The site considered here asks a binder to handle several kinds of chemistry at once. A strand carries acidic side chains next to hydrophobic ones, a neighboring loop presents arginine and tyrosine, and a helical surface mixes leucines with charges of both signs. The target is a DUF3343 domain-containing protein from Tissierellia, possibly a single domain of it, and the binder is a nanobody of 117 residues. All structures and effects on binding described here come from a prediction model rather than from laboratory tests.

Target sequence: MEFDCIITFDTMSYVLKFEKVLKQNNIKVQLKPVPREFSSSCGTCGAIYSEDLEKALSICKSEKIRYDEIFQLNK

Starting nanobody: QVQLQESGGGLVQAGGSLRLSCKASGITVSNATMTWYRQAPGKERELVALILRRGGIFTVDSVKGRFTISRDNVQNTVYLEMNNLKPEDTAVYYCNADDLRTFTDYWGQGTQVTVSS

Structure prediction before any mutation:
């Protein structure tokens, strides 16, 4: 199953922290260039499975990670 | 002080429709991730739909096509339009505001939705 959800961030610092804390919580994540059809302040996004989104956002709240937008890739 | 006030819940027959409202004060809804959650008796609270600061929307698969989240920035209010309601949609629905500028989130008191068969 391919990653189907991307999350963009205000800064590179946030995307790096996002990857770190998701990995620490055993959530699969891959950093990717933001697809060119989307505009973003930071050119790197995090890709996850959409079934992990609620947990990922909960972690962002607790870790004070400011995400920007969420896009689903396959729907 | 930040307050979220849900309204629009009630008793409805299966197949019916309701629109929930979440009126915010002390926070601007376009500066937060606004999320509707629900909690059925004996179950954990679950995410239903959210709308992000820039208007991006996510809706869980179990309600996709039936529930629509929206936001009115002038009224500082978030809505959940619920159509084709089913008994399994019965729950207390909560509005949550996650203020990404202060990393503080706020909860409303909840509004009961009961769908009879």
């Amino acid at each position: 199953m391919e990653f189907d959800c991307i999350i963009t961030f205000d800064t590179m610092s946030y995307v790096l922290k996002f990857e770190k804390v998701l990995k620490q919580n055993n959530i699969k994540v891959q950093l990717k260039p933001v697809p060119r059809e989307f505009s973003s302040s930071c050119g790197t996004c995090g890709a996850i499975y959409s079934e992990d989104l609620e947990k990922a956002l909960s972690i962002c709240k607790s870790e004070k990670i400011r995400y920007d937008e969420i896009f689903q890739l396959n729907k | 002080q930040v307050q979220l006030q849900e309204s629009g819940g009630g008793l409805v027959q299966a197949g019916g429709s309701l629109r929930l409202s979440c009126k915010a004060s002390g926070i601007t809804v376009s500066n937060a991730t606004m999320t509707w959650y629900r909690q059925a008796p004996g179950k954990e609270r679950e995410l239903v739909a959210l709308i992000l600061r820039r208007g991006g929307i996510f809706t869980v698969d179990s309600v996709k096509g039936r529930f629509t989240i929206s936001r009115d920035n002038v009224q500082n209010t978030v809505y959940l339009e619920m159509n084709n309601l089913k008994p399994e949609d019965t729950a207390v629905y909560y509005c949550n505001a996650d203020d990404l500028r202060t990393f503080t989130d706020y909860w409303g008191q909840g509004t009961q939705v009961t769908v009879s068969s």

Residues are numbered sequentially along each chain, not by an antibody scheme. In the starting complex, the binder's CDR2 lies against the target's strand residues D68 to Q72, while CDR3 reaches the target's K61 and the loop from K64 to Y67. The binder's T33, in CDR1, also meets target Y67, and its framework residue L47 rests on target E54. Each round applies one or more swaps to the running best, which at first is the starting design.

Round 1 combines R54N in CDR2 with L100Y in CDR3. The binder's R54 forms a salt bridge with target D68 and lies against E69, while its L100 packs on target R66 and Y67 and makes a backbone hydrogen bond to R66. With both swaps, binding drops, per the model. No reliable pose emerges, so the new contacts are unknown. The lost positive charge or the bulkier ring could be responsible, and the pair is discarded.

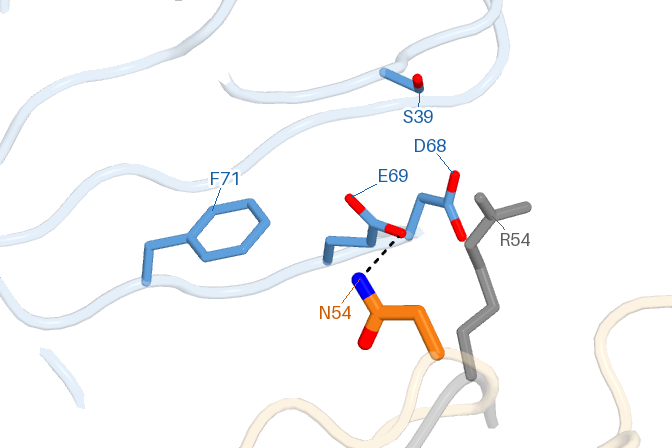
R54N near target S39, D68, E69 and F71, with the old side chain in gray, the new one in orange and target residues in blue. Dashes in these pictures mark polar contacts in a single prediction; a bond that most other predictions lack is treated as absent in the text.

Round 2 makes D98S in CDR3, where the aspartate only grazes target K61 and Y67. The variant is predicted to engage the target about as strongly as the running best does. Serine makes no lasting contact, which suggests that the aspartate contributes little despite the nearby lysine. The swap is not kept.

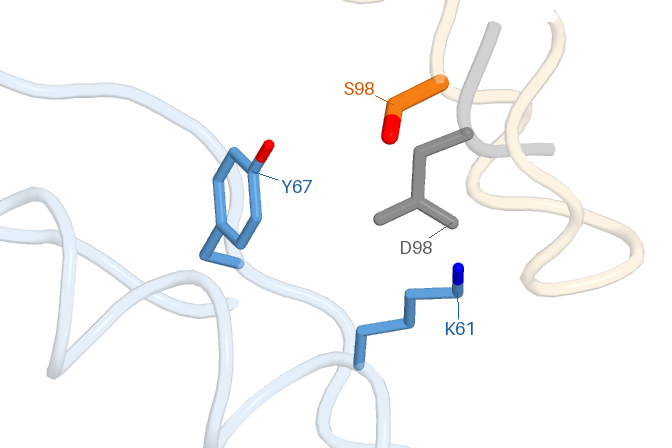
D98S beside target K61 and Y67.

Round 3 tests F58Y in CDR2, whose phenylalanine packs against target L53 and Q72. What this produces in the model is essentially unaltered binding. Tyrosine keeps the same partners, and the binder's K64 no longer sits close to the like charge of target K75. The added hydroxyl appears to be tolerated without doing useful work, and F58 stays.

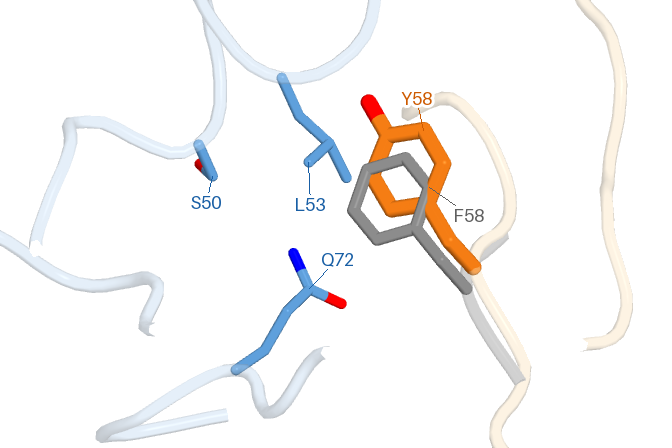
F58Y with target S50, L53 and Q72.

Round 4 makes T33Y in CDR1, replacing a threonine that hydrogen-bonds to target Y67. In silico, the swap should lower affinity. The complex can no longer be placed with confidence. Both residues carry a hydroxyl, but tyrosine holds it much farther out on a large ring, which probably does not fit where threonine does. T33 is retained.

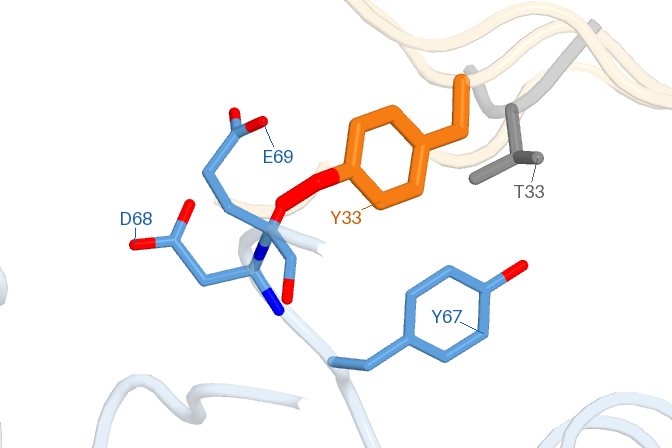
T33Y near target Y67, D68 and E69.

Round 5 makes R54G alone, at the binder arginine that pairs with target D68 and rests on E69. As a result, predicted affinity is lost, and the pose becomes uncertain. Glycine offers neither a charge nor a side chain to pack, so this result and round 1 together suggest that the acidic patch favors a long, positive partner. The swap is rejected.

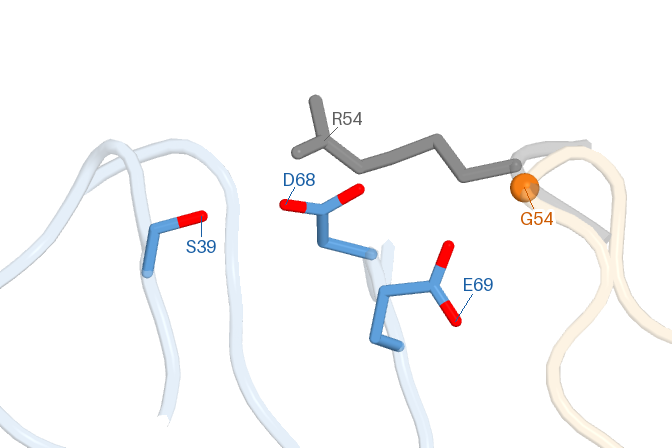
R54G with target S39, D68 and E69.

Round 6 introduces N96D in CDR3, where asparagine makes only marginal contact with target K61. Binding holds roughly steady, per the model. The aspartate forms a salt bridge with K61, while the binder's F103 loses its packing on target I65. The two effects may cancel, or the new bridge may add little because the binder's D105 already pairs with that lysine. N96 stays.

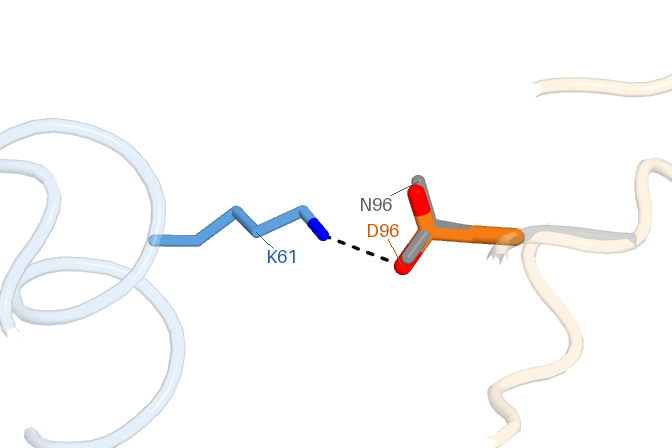
N96D beside target K61, with the old binder laid onto the new pose.

Round 7 pairs R54K with F58V, both in CDR2. The binder's R54 is the partner of target D68 and E69, and its F58 leans on target L53 and Q72. This variant is predicted to engage the target far more strongly than the running best does. Lysine preserves the salt bridge to D68 and the packing on E69. Valine packs on target I70 and Q72, and the binder's K64 is no longer close to target K75, although that relief also came with F58Y and brought no gain. A compact, beta-branched residue may let CDR2 fit the target strand better, but neither swap is tested alone, so the credit belongs to the pair. Both enter the running best.

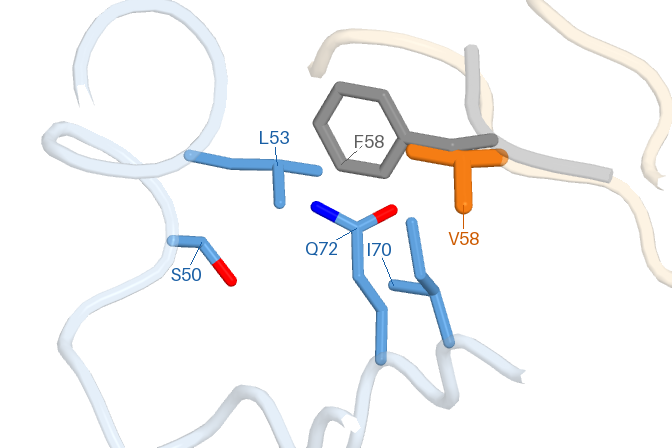
F58V among target S50, L53, I70 and Q72.

Round 8 tests N96I in CDR3, at the asparagine that lightly brushes target K61. What the swap produces is weaker predicted binding. Isoleucine finds no stable contact with the target, and so small a change in contacts does not explain the decline. Since aspartate was tolerated, the position may prefer a small polar group near the lysine. The swap is dropped.

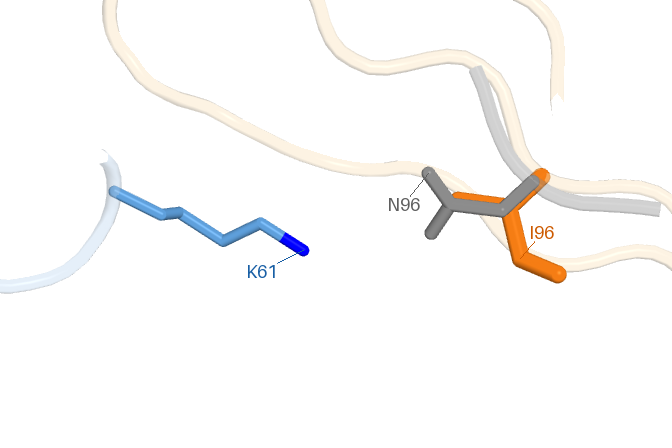
N96I beside target K61.

Round 9 makes L50D in CDR2, where the binder's leucine has only a glancing contact with target L57. In silico, this should lower affinity sharply. The model finds no convincing pose. A likely reason is that a carboxylate in hydrophobic surroundings must give up water without receiving good polar partners in return. A residue with little direct contact can evidently still be hard to replace, and L50 remains.

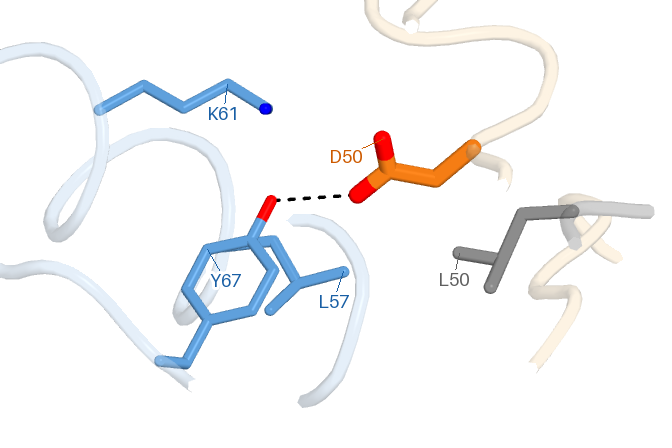
L50D near target L57, K61 and Y67.

Round 10 makes L52A in CDR2, shortening a side chain that packs on target Y67, E69 and I70. As a result, predicted affinity is gained. Alanine touches only I70, but the binder's L50 now packs on target L53 and I70, and its L47 reaches target L53. In exchange, the binder's R53 gives up its hydrogen bond to the backbone of target Y67, and its V58 leaves target I70. Leucine may have been acting as a spacer, holding the neighboring hydrophobic surfaces apart. A52 joins the running best.

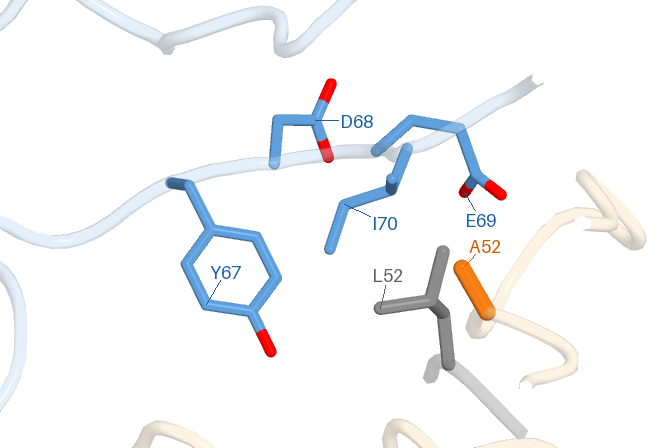
L52A with target Y67, D68, E69 and I70.

Round 11 combines R53Y and G56D in CDR2. The binder's R53 now engages target D68 through both a salt bridge and a hydrogen bond to its backbone, and the backbone of binder G56 hydrogen-bonds to target E69. With these swaps, binding drops steeply, per the model. No dependable pose remains. One swap removes a positive charge from an acidic patch, and the other adds a negative charge there while restricting a flexible backbone. Either could account for the loss, and neither is kept.

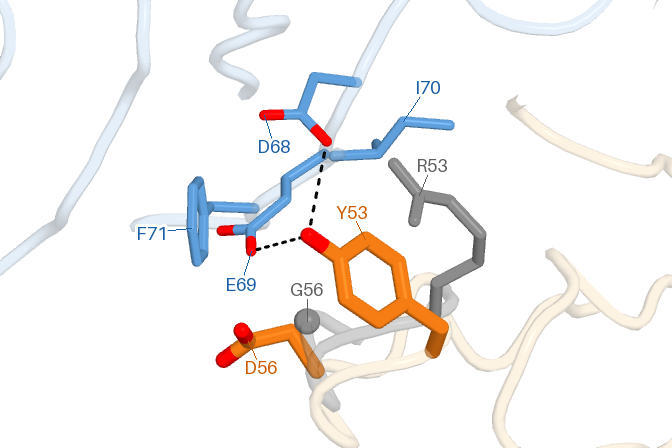
G56D and R53Y near target D68, E69, I70 and F71.

Round 12 pairs I57L in CDR2 with R101I in CDR3. The binder's I57 is hydrogen-bonded to target Q72, backbone to backbone, and its R101 scarcely reaches target R66. The variant is predicted to engage the target about as strongly as the running best does. Leucine keeps the backbone bond, and isoleucine is as peripheral as the arginine was. Elsewhere, binder A52 picks up target E69, and binder D61 moves away from the like charge of target D4. Neither swapped side chain seems to do much at the interface, and the running best stands.

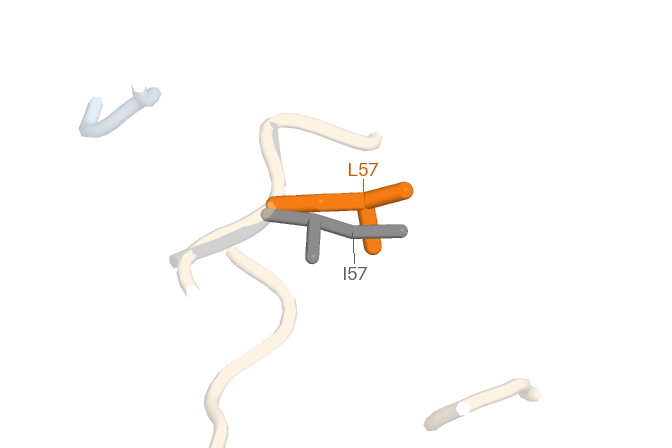
I57L, with no target residue close enough to be drawn.

Round 13 tests G55N in CDR2, where glycine makes slight contact with target E69. What this produces is practically unaltered binding in the prediction. The backbone of N55 hydrogen-bonds to E69, and the binder's D98 gains a hydrogen bond to target Y67. Such bonds may merely replace those made with water, which would explain the lack of benefit. G55 stays.

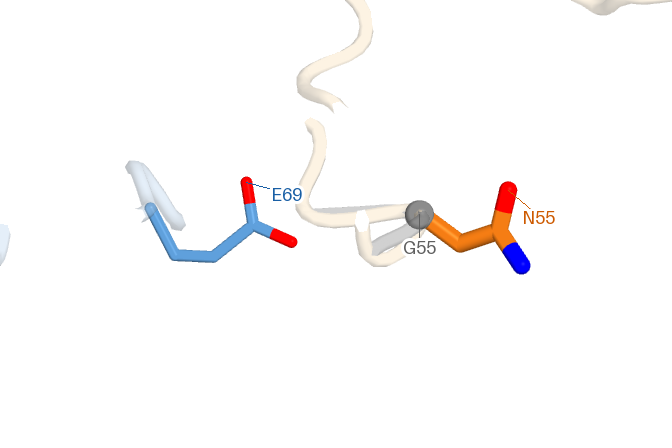
G55N beside target E69.

Round 14 makes A52I in CDR2, where alanine rests on target I70. In silico, the swap should lower affinity by a wide margin. Isoleucine packs on target E69 and I70, and the binder's V58 regains I70, but binder L47 loses target L53, and binder L50 loses both L53 and I70. These are the contacts that appeared in round 10, which supports the idea that bulk at position 52 props the surfaces apart. A52 is retained.

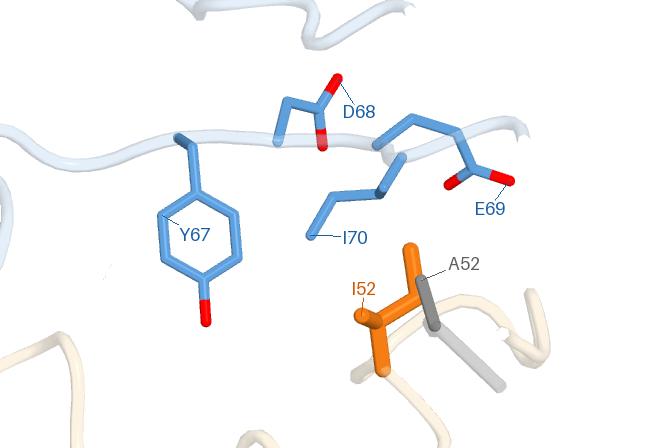
A52I with target Y67, D68, E69 and I70.

Round 15 combines S30N and T33V in CDR1. The binder's S30 has no persistent contact with the target, whereas its T33 hydrogen-bonds to target Y67. As a result of the pair, predicted affinity is lost. N30 also stays clear of the target, and V33 only skims target Y67 and I70. Binder A52 gains target E69, binder D98 bonds to target Y67, and binder D61 moves away from target D4, without making up the difference. Valine has the shape of threonine but lacks its hydroxyl, so the missing hydrogen bond is the likelier cause, though S30N cannot be excluded. Both swaps are discarded.

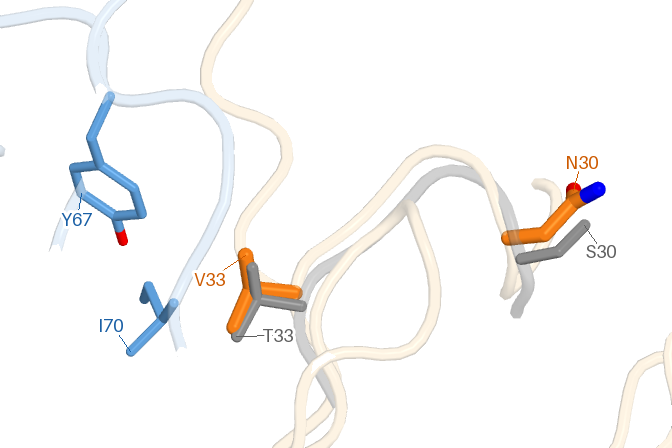
T33V and S30N, with target Y67 and I70.

Round 16 introduces T59D in CDR2, at a residue whose backbone hydrogen-bonds to target Q72. Binding stays about level, per the model. The backbone bond survives, as it can with most side chains. The binder's K64 and D98 gain hydrogen bonds to target Q72 and Y67 respectively, and its D61 moves away from target D4, but its L47 slips off target L53. These shifts seem to balance, and T59 stays.

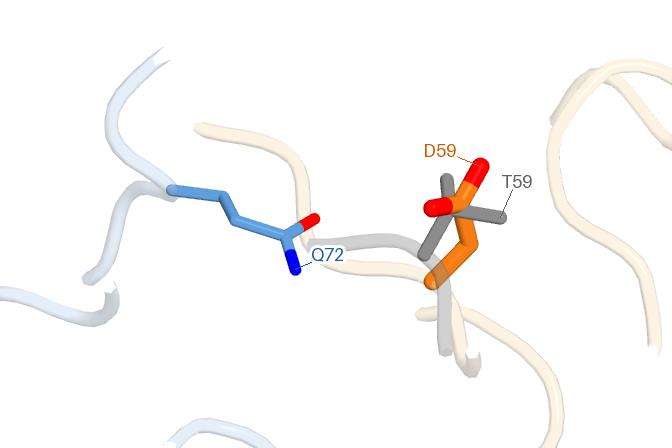
T59D beside target Q72.

Round 17 tests R101F in CDR3, where the arginine is at the fringe of target R66. The variant is predicted to engage the target much as the running best does. Phenylalanine packs on R66, yet neither this contact nor the removal of a like charge brings a clear return. Together with round 12, this suggests an exposed position that accepts varied side chains. The swap is not adopted.

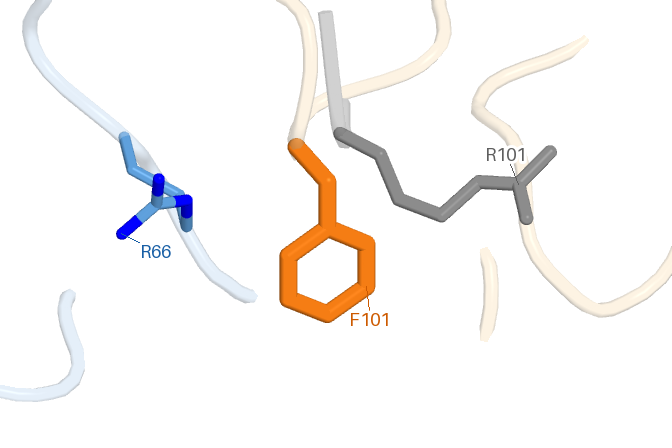
R101F beside target R66.

Round 18 makes K54P in CDR2. The binder's lysine forms a salt bridge with target D68, packs on E69 and hydrogen-bonds to E69 through its backbone. What the swap produces is much weaker predicted binding. Proline keeps only the packing, and the backbone pairing between binder I57 and target Q72 is lost as well, although binder D98 gains a hydrogen bond to target Y67. Proline has no charge and no backbone NH, and its rigid ring probably distorts the rest of CDR2. K54 is retained.

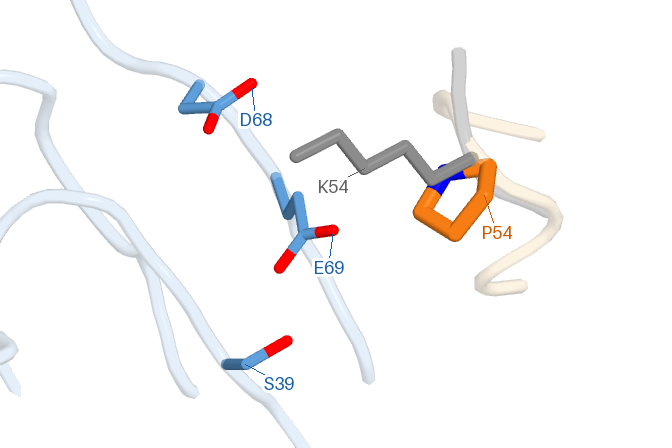
K54P near target S39, D68 and E69.

Round 19 makes D98Y in CDR3, where the aspartate now just brushes target Y67. In silico, the swap should raise affinity. Tyrosine packs on target K61 and Y67, and the binder's L100 gains packing on target R66, while its L47 loses target L53. An aromatic ring can lie against both the hydrocarbon stem of a lysine and another ring, so it probably fills space that aspartate and serine leave open. Y98 enters the running best.

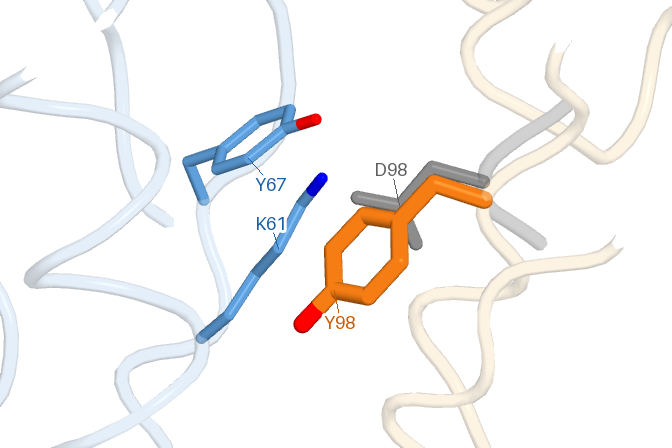
D98Y with target K61 and Y67.

The best design overall carries L52A, R54K, F58V and D98Y. It is predicted to bind far better than the starting nanobody, and its interface is modelled with confidence.

Final nanobody: QVQLQESGGGLVQAGGSLRLSCKASGITVSNATMTWYRQAPGKERELVALIARKGGIVTVDSVKGRFTISRDNVQNTVYLEMNNLKPEDTAVYYCNAYDLRTFTDYWGQGTQVTVSS

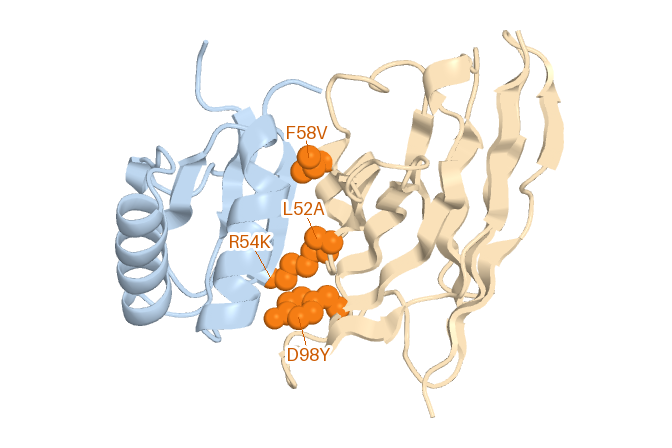
The whole final complex, with the target in pale blue, the binder in pale orange and the side chains that differ from the start as orange spheres.

The predictions favor a binder whose CDR2 fits closely along the target strand. The target's D68 and E69 call for long, positive side chains, supplied by the binder's R53 and K54, while the backbone at binder positions 54, 56, 57 and 59 hydrogen-bonds to target E69 and Q72. The hydrophobic patch around target L53 and I70 is best served by leucine at binder position 50 and a small residue at 52. The binder's V58, favored together with K54, ends up against target L53, F71 and Q72, and the framework residues Y37 and L47 cover target E54.

On the other side of the site, target Y67 is best met by a short hydroxyl-bearing side chain at binder position 33 and an aromatic ring at 98. The binder's L100 and F103 pack along the target loop around R66, and its D105 pairs with target K61. Binder positions 55, 57, 59 and 101 accept the swaps tried, but added polar contacts at the margins bring no clear predicted gain. The predictions argue against a negative charge at binder position 50, bulk at 33 or 52, isoleucine at 96, proline at 54, and swaps that strip positive charge from the residues facing target D68.